Side chains at the interface of a minibinder and WhiB

Our target was the transcriptional regulator WhiB.

Target sequence: MDNWRDHAACRHEDPDLFFPIGTTGPAHVQTQHAKAVCGRCSVREECLDWALDTGQGIGIWGGTTEPERRALHRRARSRPRSG

Starting minibinder sequence: GIELSEKEYDEIFDIIVDSIRRYYERNGMSSYFFVDQAELFKFPEERLKKFPPEIREIILHVLARMAQSPKEIERNREKMKAKSRRIIEKHLAQ

The predicted pose of the binder on its target:
Amino acid sequence: MDNWRDHAACRHEDPDLFFPIGTTGPAHVQTQHAKAVCGRCSVREECLDWALDTGQGIGIWGGTTEPERRALHRRARSRPRSG
Amino acid sequence: GIELSEKEYDEIFDIIVDSIRRYYERNGMSSYFFVDQAELFKFPEERLKKFPPEIREIILHVLARMAQSPKEIERNREKMKAKSRRIIEKHLAQ
């Protein structure tokens, strides 16, 4: 079905889990916990594609942090040699 | 640092609630937790200019978090107002 959002694993978690404050100590642990939830999500790739398309700036989406999504955008702009 | 008055905490919460309401009025109130932040952040933009940049960033963080549960704001307004304040205070304590 085209509404992948209904299948997202994060819907069964406290939304705050995906919005850590900071990058060190407890925030780092929270980030790894959120990534683990995304890692078992059947629609993780759809979520990530959506987050990249919309430019989500805050929160963990599709198992990625904002810096990671910025890096993914840079790679998508850099066309690899075709195989 | 930056200190916020009780009136400013209340005003920030009102800005957040209004922005979330307007976002969902335009985009639909279906139970989506996947909010387009670029669109969401446009609603409060003018009202946030009076706050220092550090406070604006904190407010946008709170806005993004609370937009994930729009029905909870309507159902549990006082609880969500207290939550908004706790998040702001946590950011300011860093």

Every structure and binding outcome here came from computer prediction, and none was measured in the laboratory.

Now, when it came to Q37L, predicted binding to the target got much worse. Gln37, in the binder's second helix, had rested against the target's Gln56 and Ile58 and hydrogen-bonded to the backbone of Gly57 and Ile58. Leucine kept the packing and a main-chain hydrogen bond to Gln56, and the binder's Ala64 picked up a contact with the target's Phe19. But a hydrocarbon side chain cannot replace an amide's hydrogen bonds, and losing those to Gly57 and Ile58 was the likely cost. The starting sequence remained our working design.

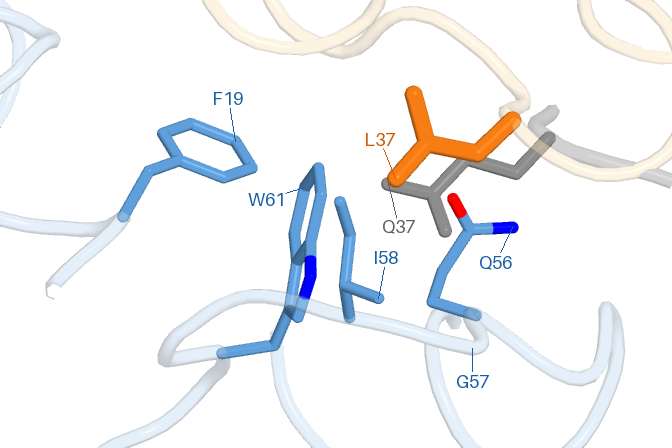
Q37L near the target's Gln56, Gly57 and Ile58, with the old side chain in gray, the new one in orange and target residues in blue. These views use one predicted model apiece and draw its polar contacts as dashes; the description keeps to bonds found in a majority of the models.

As a variant of the working design, Q94E was predicted to be about as effective a binder. This residue, at the binder's very end, only grazed the target's Ile21, whether as glutamine or glutamate. So marginal a contact presumably left the new charge little to affect, and we kept the glutamine.

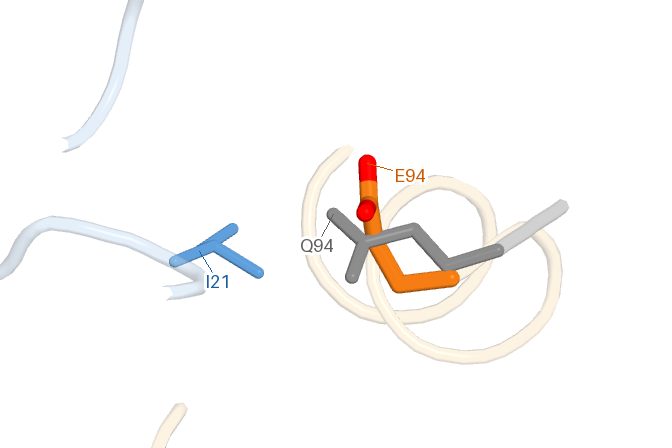
Q94E beside the target's Ile21.

For the Q37K variant, the interface was computed to bind far worse. The model could no longer place the binder with confidence, so there were no new contacts to read. Lysine is longer than glutamine, is charged and cannot accept a hydrogen bond, which may have made it a poor partner for the target's backbone at Gly57 and Ile58.

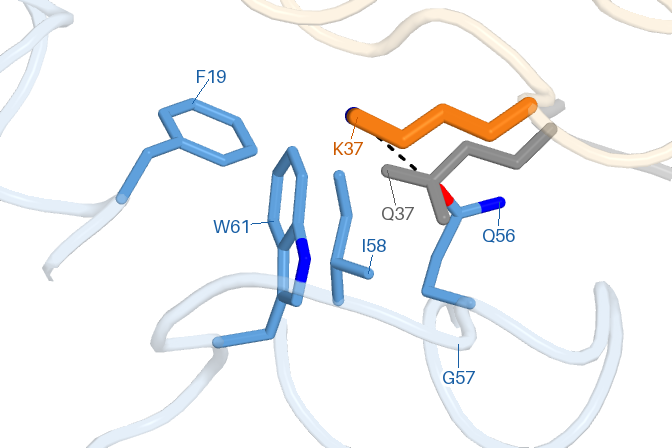
Q37K with the target's Gln56, Gly57 and Ile58.

I'd call the combination of F33Y, F34D and Q68E a heavy loser for predicted binding. In the binder's loop, Phe34 had nestled against the target's Trp4, Arg5, Ala8, Trp50 and Trp61, a largely aromatic patch. Aspartate gave that up for a salt bridge to Arg5. Next door, Tyr33 failed to hold phenylalanine's contact with the target's Arg11, while Glu68, in the third helix, kept the target's Phe19 but lost Pro15. I suspect the missing ring at 34, though this variant could not separate the mutations.

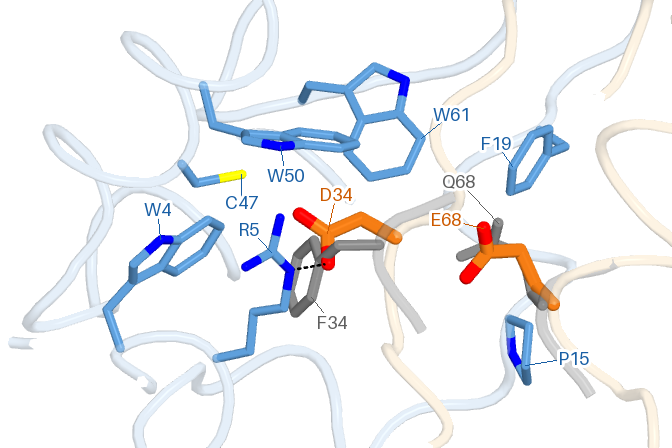
F34D and Q68E among the target's Trp4, Arg5, Pro15, Phe19, Trp50 and Trp61.

The mutant carrying F34V, A64V and Q68W was expected to bind much less avidly than the working design. Valine at 34 still reached the target's Arg5, Trp50 and Trp61, but not Trp4 or Ala8. Val64 added the target's Phe19 to alanine's contact with Ile58, and Trp68 lay against Pro15 and Phe19 as glutamine had. Elsewhere, the binder's Tyr32 met the target's Asp6, and its Asp36 hydrogen-bonded to Gln56. Those gains evidently did not compensate for a poorly filled patch at 34, or perhaps for crowding at 64 or 68.

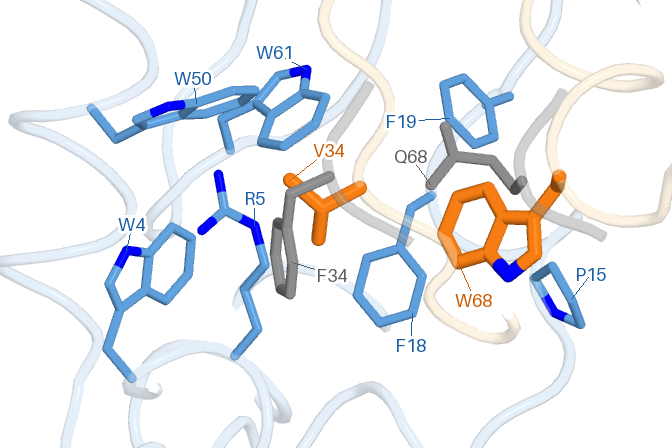
F34V and Q68W with the target's Trp4, Arg5, Pro15, Phe19, Trp50 and Trp61.

When it came to F34H, predicted binding fell sharply. Here position 34 changed alone. Histidine retained the target's Arg5 but lost Ala8 and the tryptophans Trp4, Trp50 and Trp61. A smaller, polar ring apparently would not do. Taken with the aspartate and valine variants, this suggested that the patch needed phenylalanine's broad, nonpolar face.

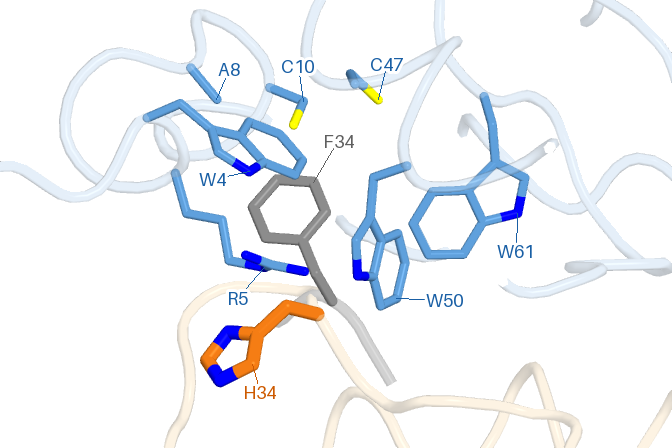
F34H near the target's Trp4, Arg5, Ala8, Trp50 and Trp61.

The variant combining S31M, Y32H and R65K was predicted to bind about as well as the working design. Loop positions 31 and 32 had no lasting contact with the target before or after. Arg65, in the third helix, had leaned on the target's Asp16 and Phe19 and formed a salt bridge with Asp16. Lysine kept the packing and traded the bridge for a hydrogen bond to the backbone of Phe19. Another long, positive side chain seemed acceptable here, but with nothing gained, we carried none of these forward.

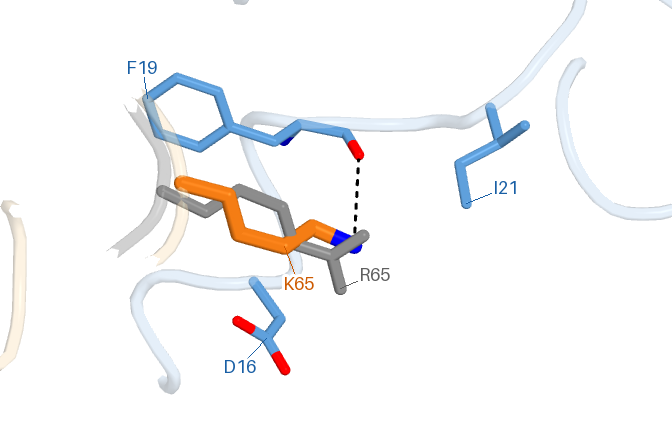
R65K beside the target's Asp16, Phe19 and Ile21.

For the Q37R variant, the modelled interface bound far worse, and as with lysine, no trustworthy arrangement emerged. Arginine has plenty of hydrogen-bond donors, but it is bulky and charged. With leucine, lysine and arginine all faring badly, I inferred that the target's loop from Gln56 to Ile58 favored the particular reach and bonding pattern of glutamine's neutral amide.

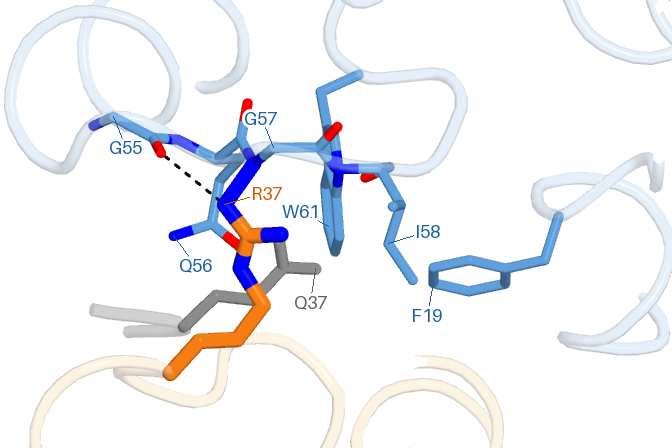
Q37R with the target's Gln56, Gly57 and Ile58.

I'd call Y32L, R65Q and Q68L, taken together, a big loser for predicted binding. The binder's placement became too uncertain to interpret. Tyr32 had made no stable contact, but Arg65 and Gln68 had together covered the target's Pro15, Asp16 and Phe19. Removing the positive charge beside Asp16 was a plausible cause, although either leucine could have contributed.

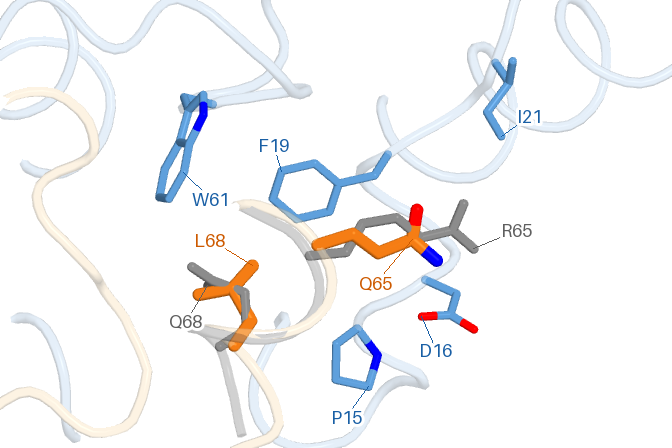
R65Q and Q68L near the target's Pro15, Asp16 and Phe19.

The A64L mutant was expected to bind much less avidly than the working design. Alanine, in the binder's third helix, had sat against the target's Ile58, and leucine touched both Ile58 and Phe19. The contacts alone did not explain the drop. Perhaps there was room for little more than a methyl group, which would also fit the earlier variant with valine here.

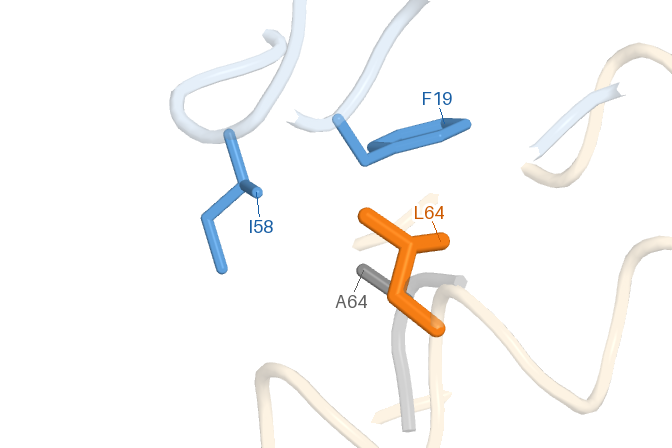
A64L with the target's Phe19 and Ile58.

Now, when it came to Q68M, predicted binding got better. Methionine preserved glutamine's contacts with the target's Pro15 and Phe19, and in this model it also reached Trp61. A flexible, unbranched, nonpolar side chain probably suited those rings better than an amide did. Glutamate, tryptophan and leucine had appeared here only alongside other mutations, so their own merits remained unknown. The Q68M variant became the working design.

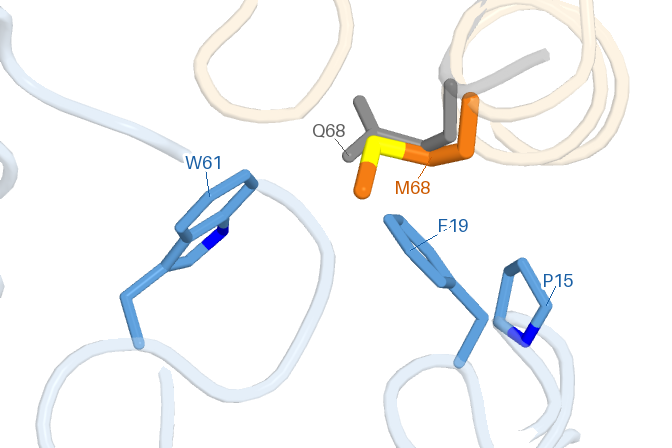
Q68M among the target's Pro15, Phe19 and Trp61.

As a variant of that new working design, H91Y was a weaker binder by prediction. Histidine and tyrosine, in the binder's fifth helix, both rested on the target's Ile21, and the binder's Arg65 even gained a hydrogen bond to the backbone of Phe19. Nothing in those contacts accounted for the loss. His91 stayed.

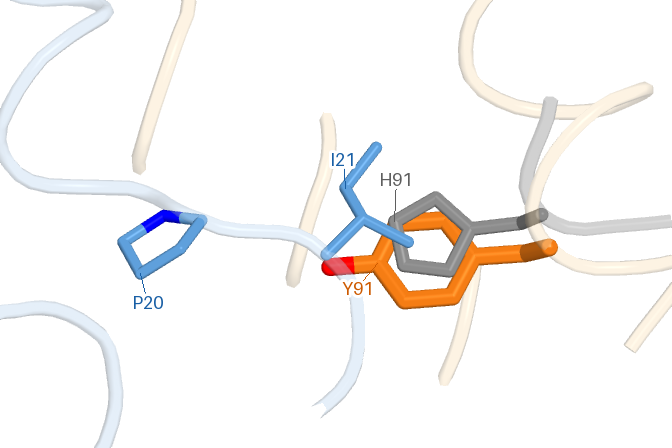
H91Y beside the target's Pro20 and Ile21.

For the variant with F33L, D36E and S69Y, the interface was computed to bind better. Leu33 maintained phenylalanine's contact with the target's Arg11. In the same loop, Asp36 had touched the target's Thr54, and the longer glutamate reached Trp50 as well. Ser69, just past the third helix, had only brushed the target's Pro15. Tyrosine lay against Pro15 and Asp16 and hydrogen-bonded to Asp14 and Asp16, including the latter's backbone. A ring tipped with a hydroxyl is a natural match for a proline flanked by acids, but no variant isolated its contribution. All three mutations joined Met68 in the working design.

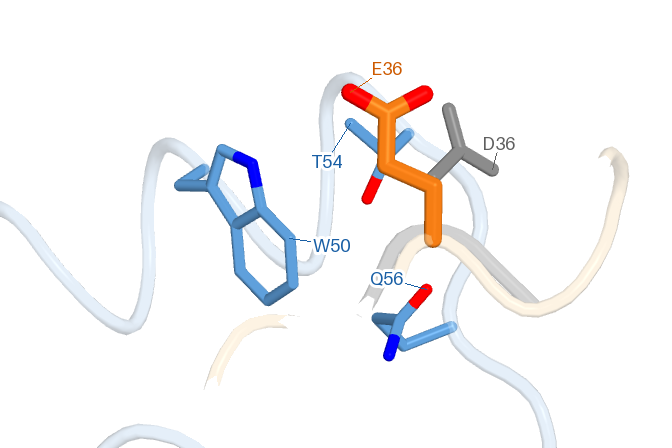
D36E near the target's Trp50, Thr54 and Gln56.

I'd call the set of F41L, M68Q and K83E a major loser for predicted binding. Phe41, in the second helix, had pressed against the target's Ile58, which leucine scarcely reached. Gln68 still touched Pro15 and Phe19, but it undid an earlier gain. In the fifth helix, Lys83 had formed a salt bridge with the target's Asp16, and glutamate put a negative charge beside that acid instead. Weaker packing, the restored amide and repulsion could each have played a part.

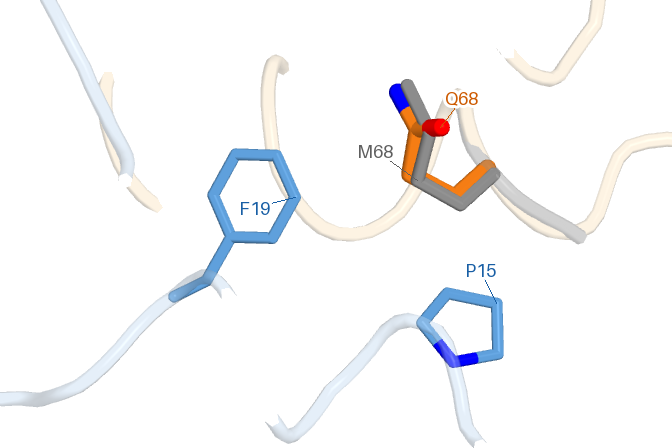
M68Q with the target's Pro15 and Phe19.

The R65Y mutant was expected to bind far less avidly than the working design. Tyrosine still lay against the target's Asp16 and Phe19, but it lost arginine's salt bridge to Asp16 and the hydrogen bond to the Phe19 backbone, which this working design also had. The damage spread, as the binder's Tyr69 lost packing and a hydrogen bond with Asp16, and Lys83 lost its salt bridge. Since lysine had been tolerated at 65 without a bridge, I inferred that a flexible, positive side chain mattered more than that particular bond, and that a rigid, neutral ring unsettled its neighbors.

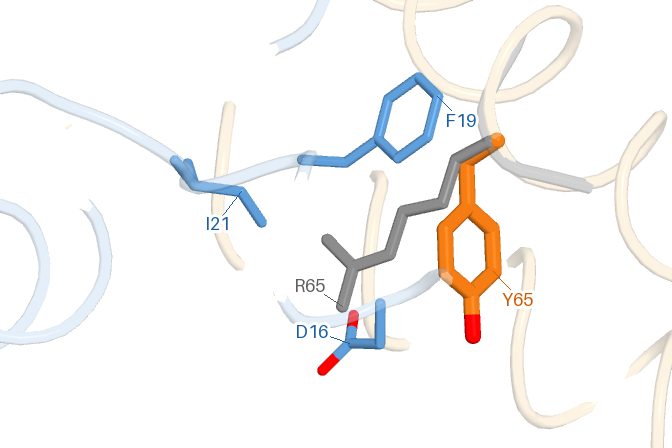
R65Y beside the target's Asp16, Phe19 and Ile21.

When it came to H61L, predicted binding stayed about where it was. Leucine, in the third helix, rested on the target's Ile58 just as histidine had, and the binder's Arg65 added a contact with Ile21. Position 61 seemed to supply simple packing that either side chain could provide. We kept the histidine.

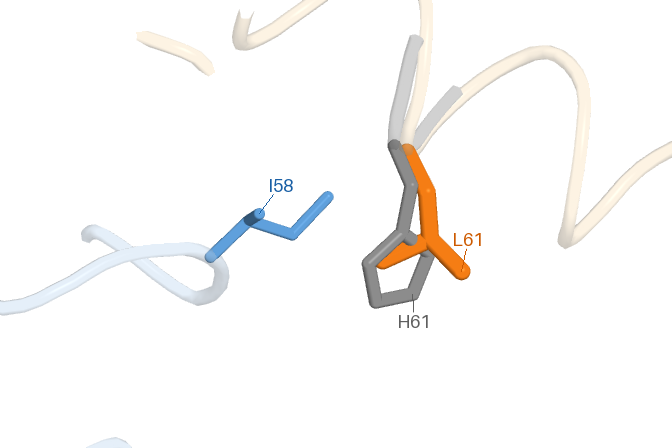
H61L with the target's Ile58.

As a variant of the working design, the combination of E36H, Q37R and K83R was predicted to be a far weaker binder, with no reliable placement on the target. It replaced the residues that had engaged the target's Trp50 and Thr54, its loop from Gln56 to Ile58, and its Asp16. Q37R alone had produced the same uncertainty earlier, so it may have been enough, and we learned little about the other two mutations.

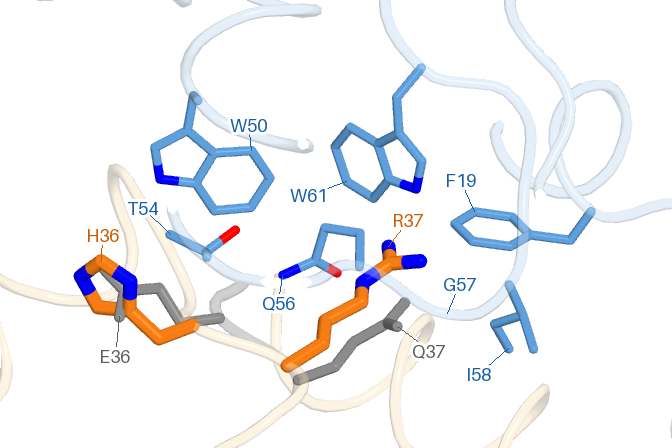
Q37R and E36H near the target's Trp50, Thr54, Gln56, Gly57 and Ile58.

The best design overall therefore carried F33L, D36E, Q68M and S69Y. It was predicted to bind far better than the starting design, with a confidently modelled interface.

Final minibinder sequence: GIELSEKEYDEIFDIIVDSIRRYYERNGMSSYLFVEQAELFKFPEERLKKFPPEIREIILHVLARMAMYPKEIERNREKMKAKSRRIIEKHLAQ

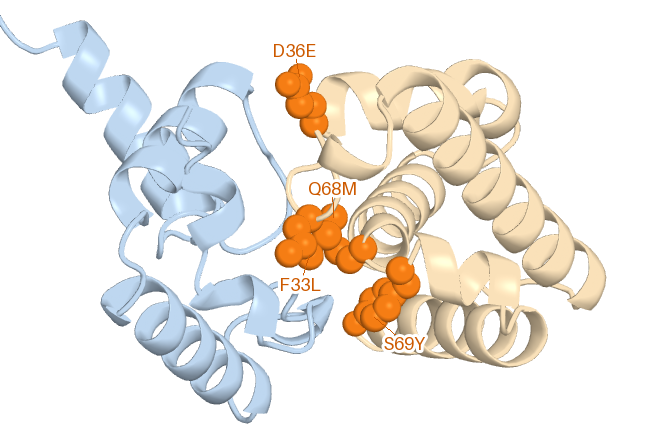
The whole final complex, with the target in pale blue, the binder in pale orange and the side chains that differ from the start as orange spheres.

So what did this target want? The predictions favored a broad, nonpolar ring at binder position 34, against the target's Trp4, Trp50 and Trp61, and glutamine at 37, bonded to the backbone of Gly57 and Ile58. Around the target's Ile58, they favored a small alanine at 64, accepted histidine or leucine at 61, and gave reason to keep Phe41.

At the target's Pro15 and Phe19, the predictions favored methionine at binder position 68. Around its acidic Asp14 and Asp16, they favored a flexible, positive residue at 65 and, on evidence from combined mutations only, lysine at 83 and tyrosine at 69. That tyrosine helped as part of a group with Leu33 and Glu36. Binder positions 31, 32 and 94 appeared to contribute little.

The predictions argued against smaller or polar residues at 34, leucine or a positive charge at 37, extra bulk at 64, tyrosine at 65 or 91, and probably a negative charge facing the target's Asp16. Added contacts were no guarantee of better predicted binding, and the best design kept the existing anchors while improving the fit beside them.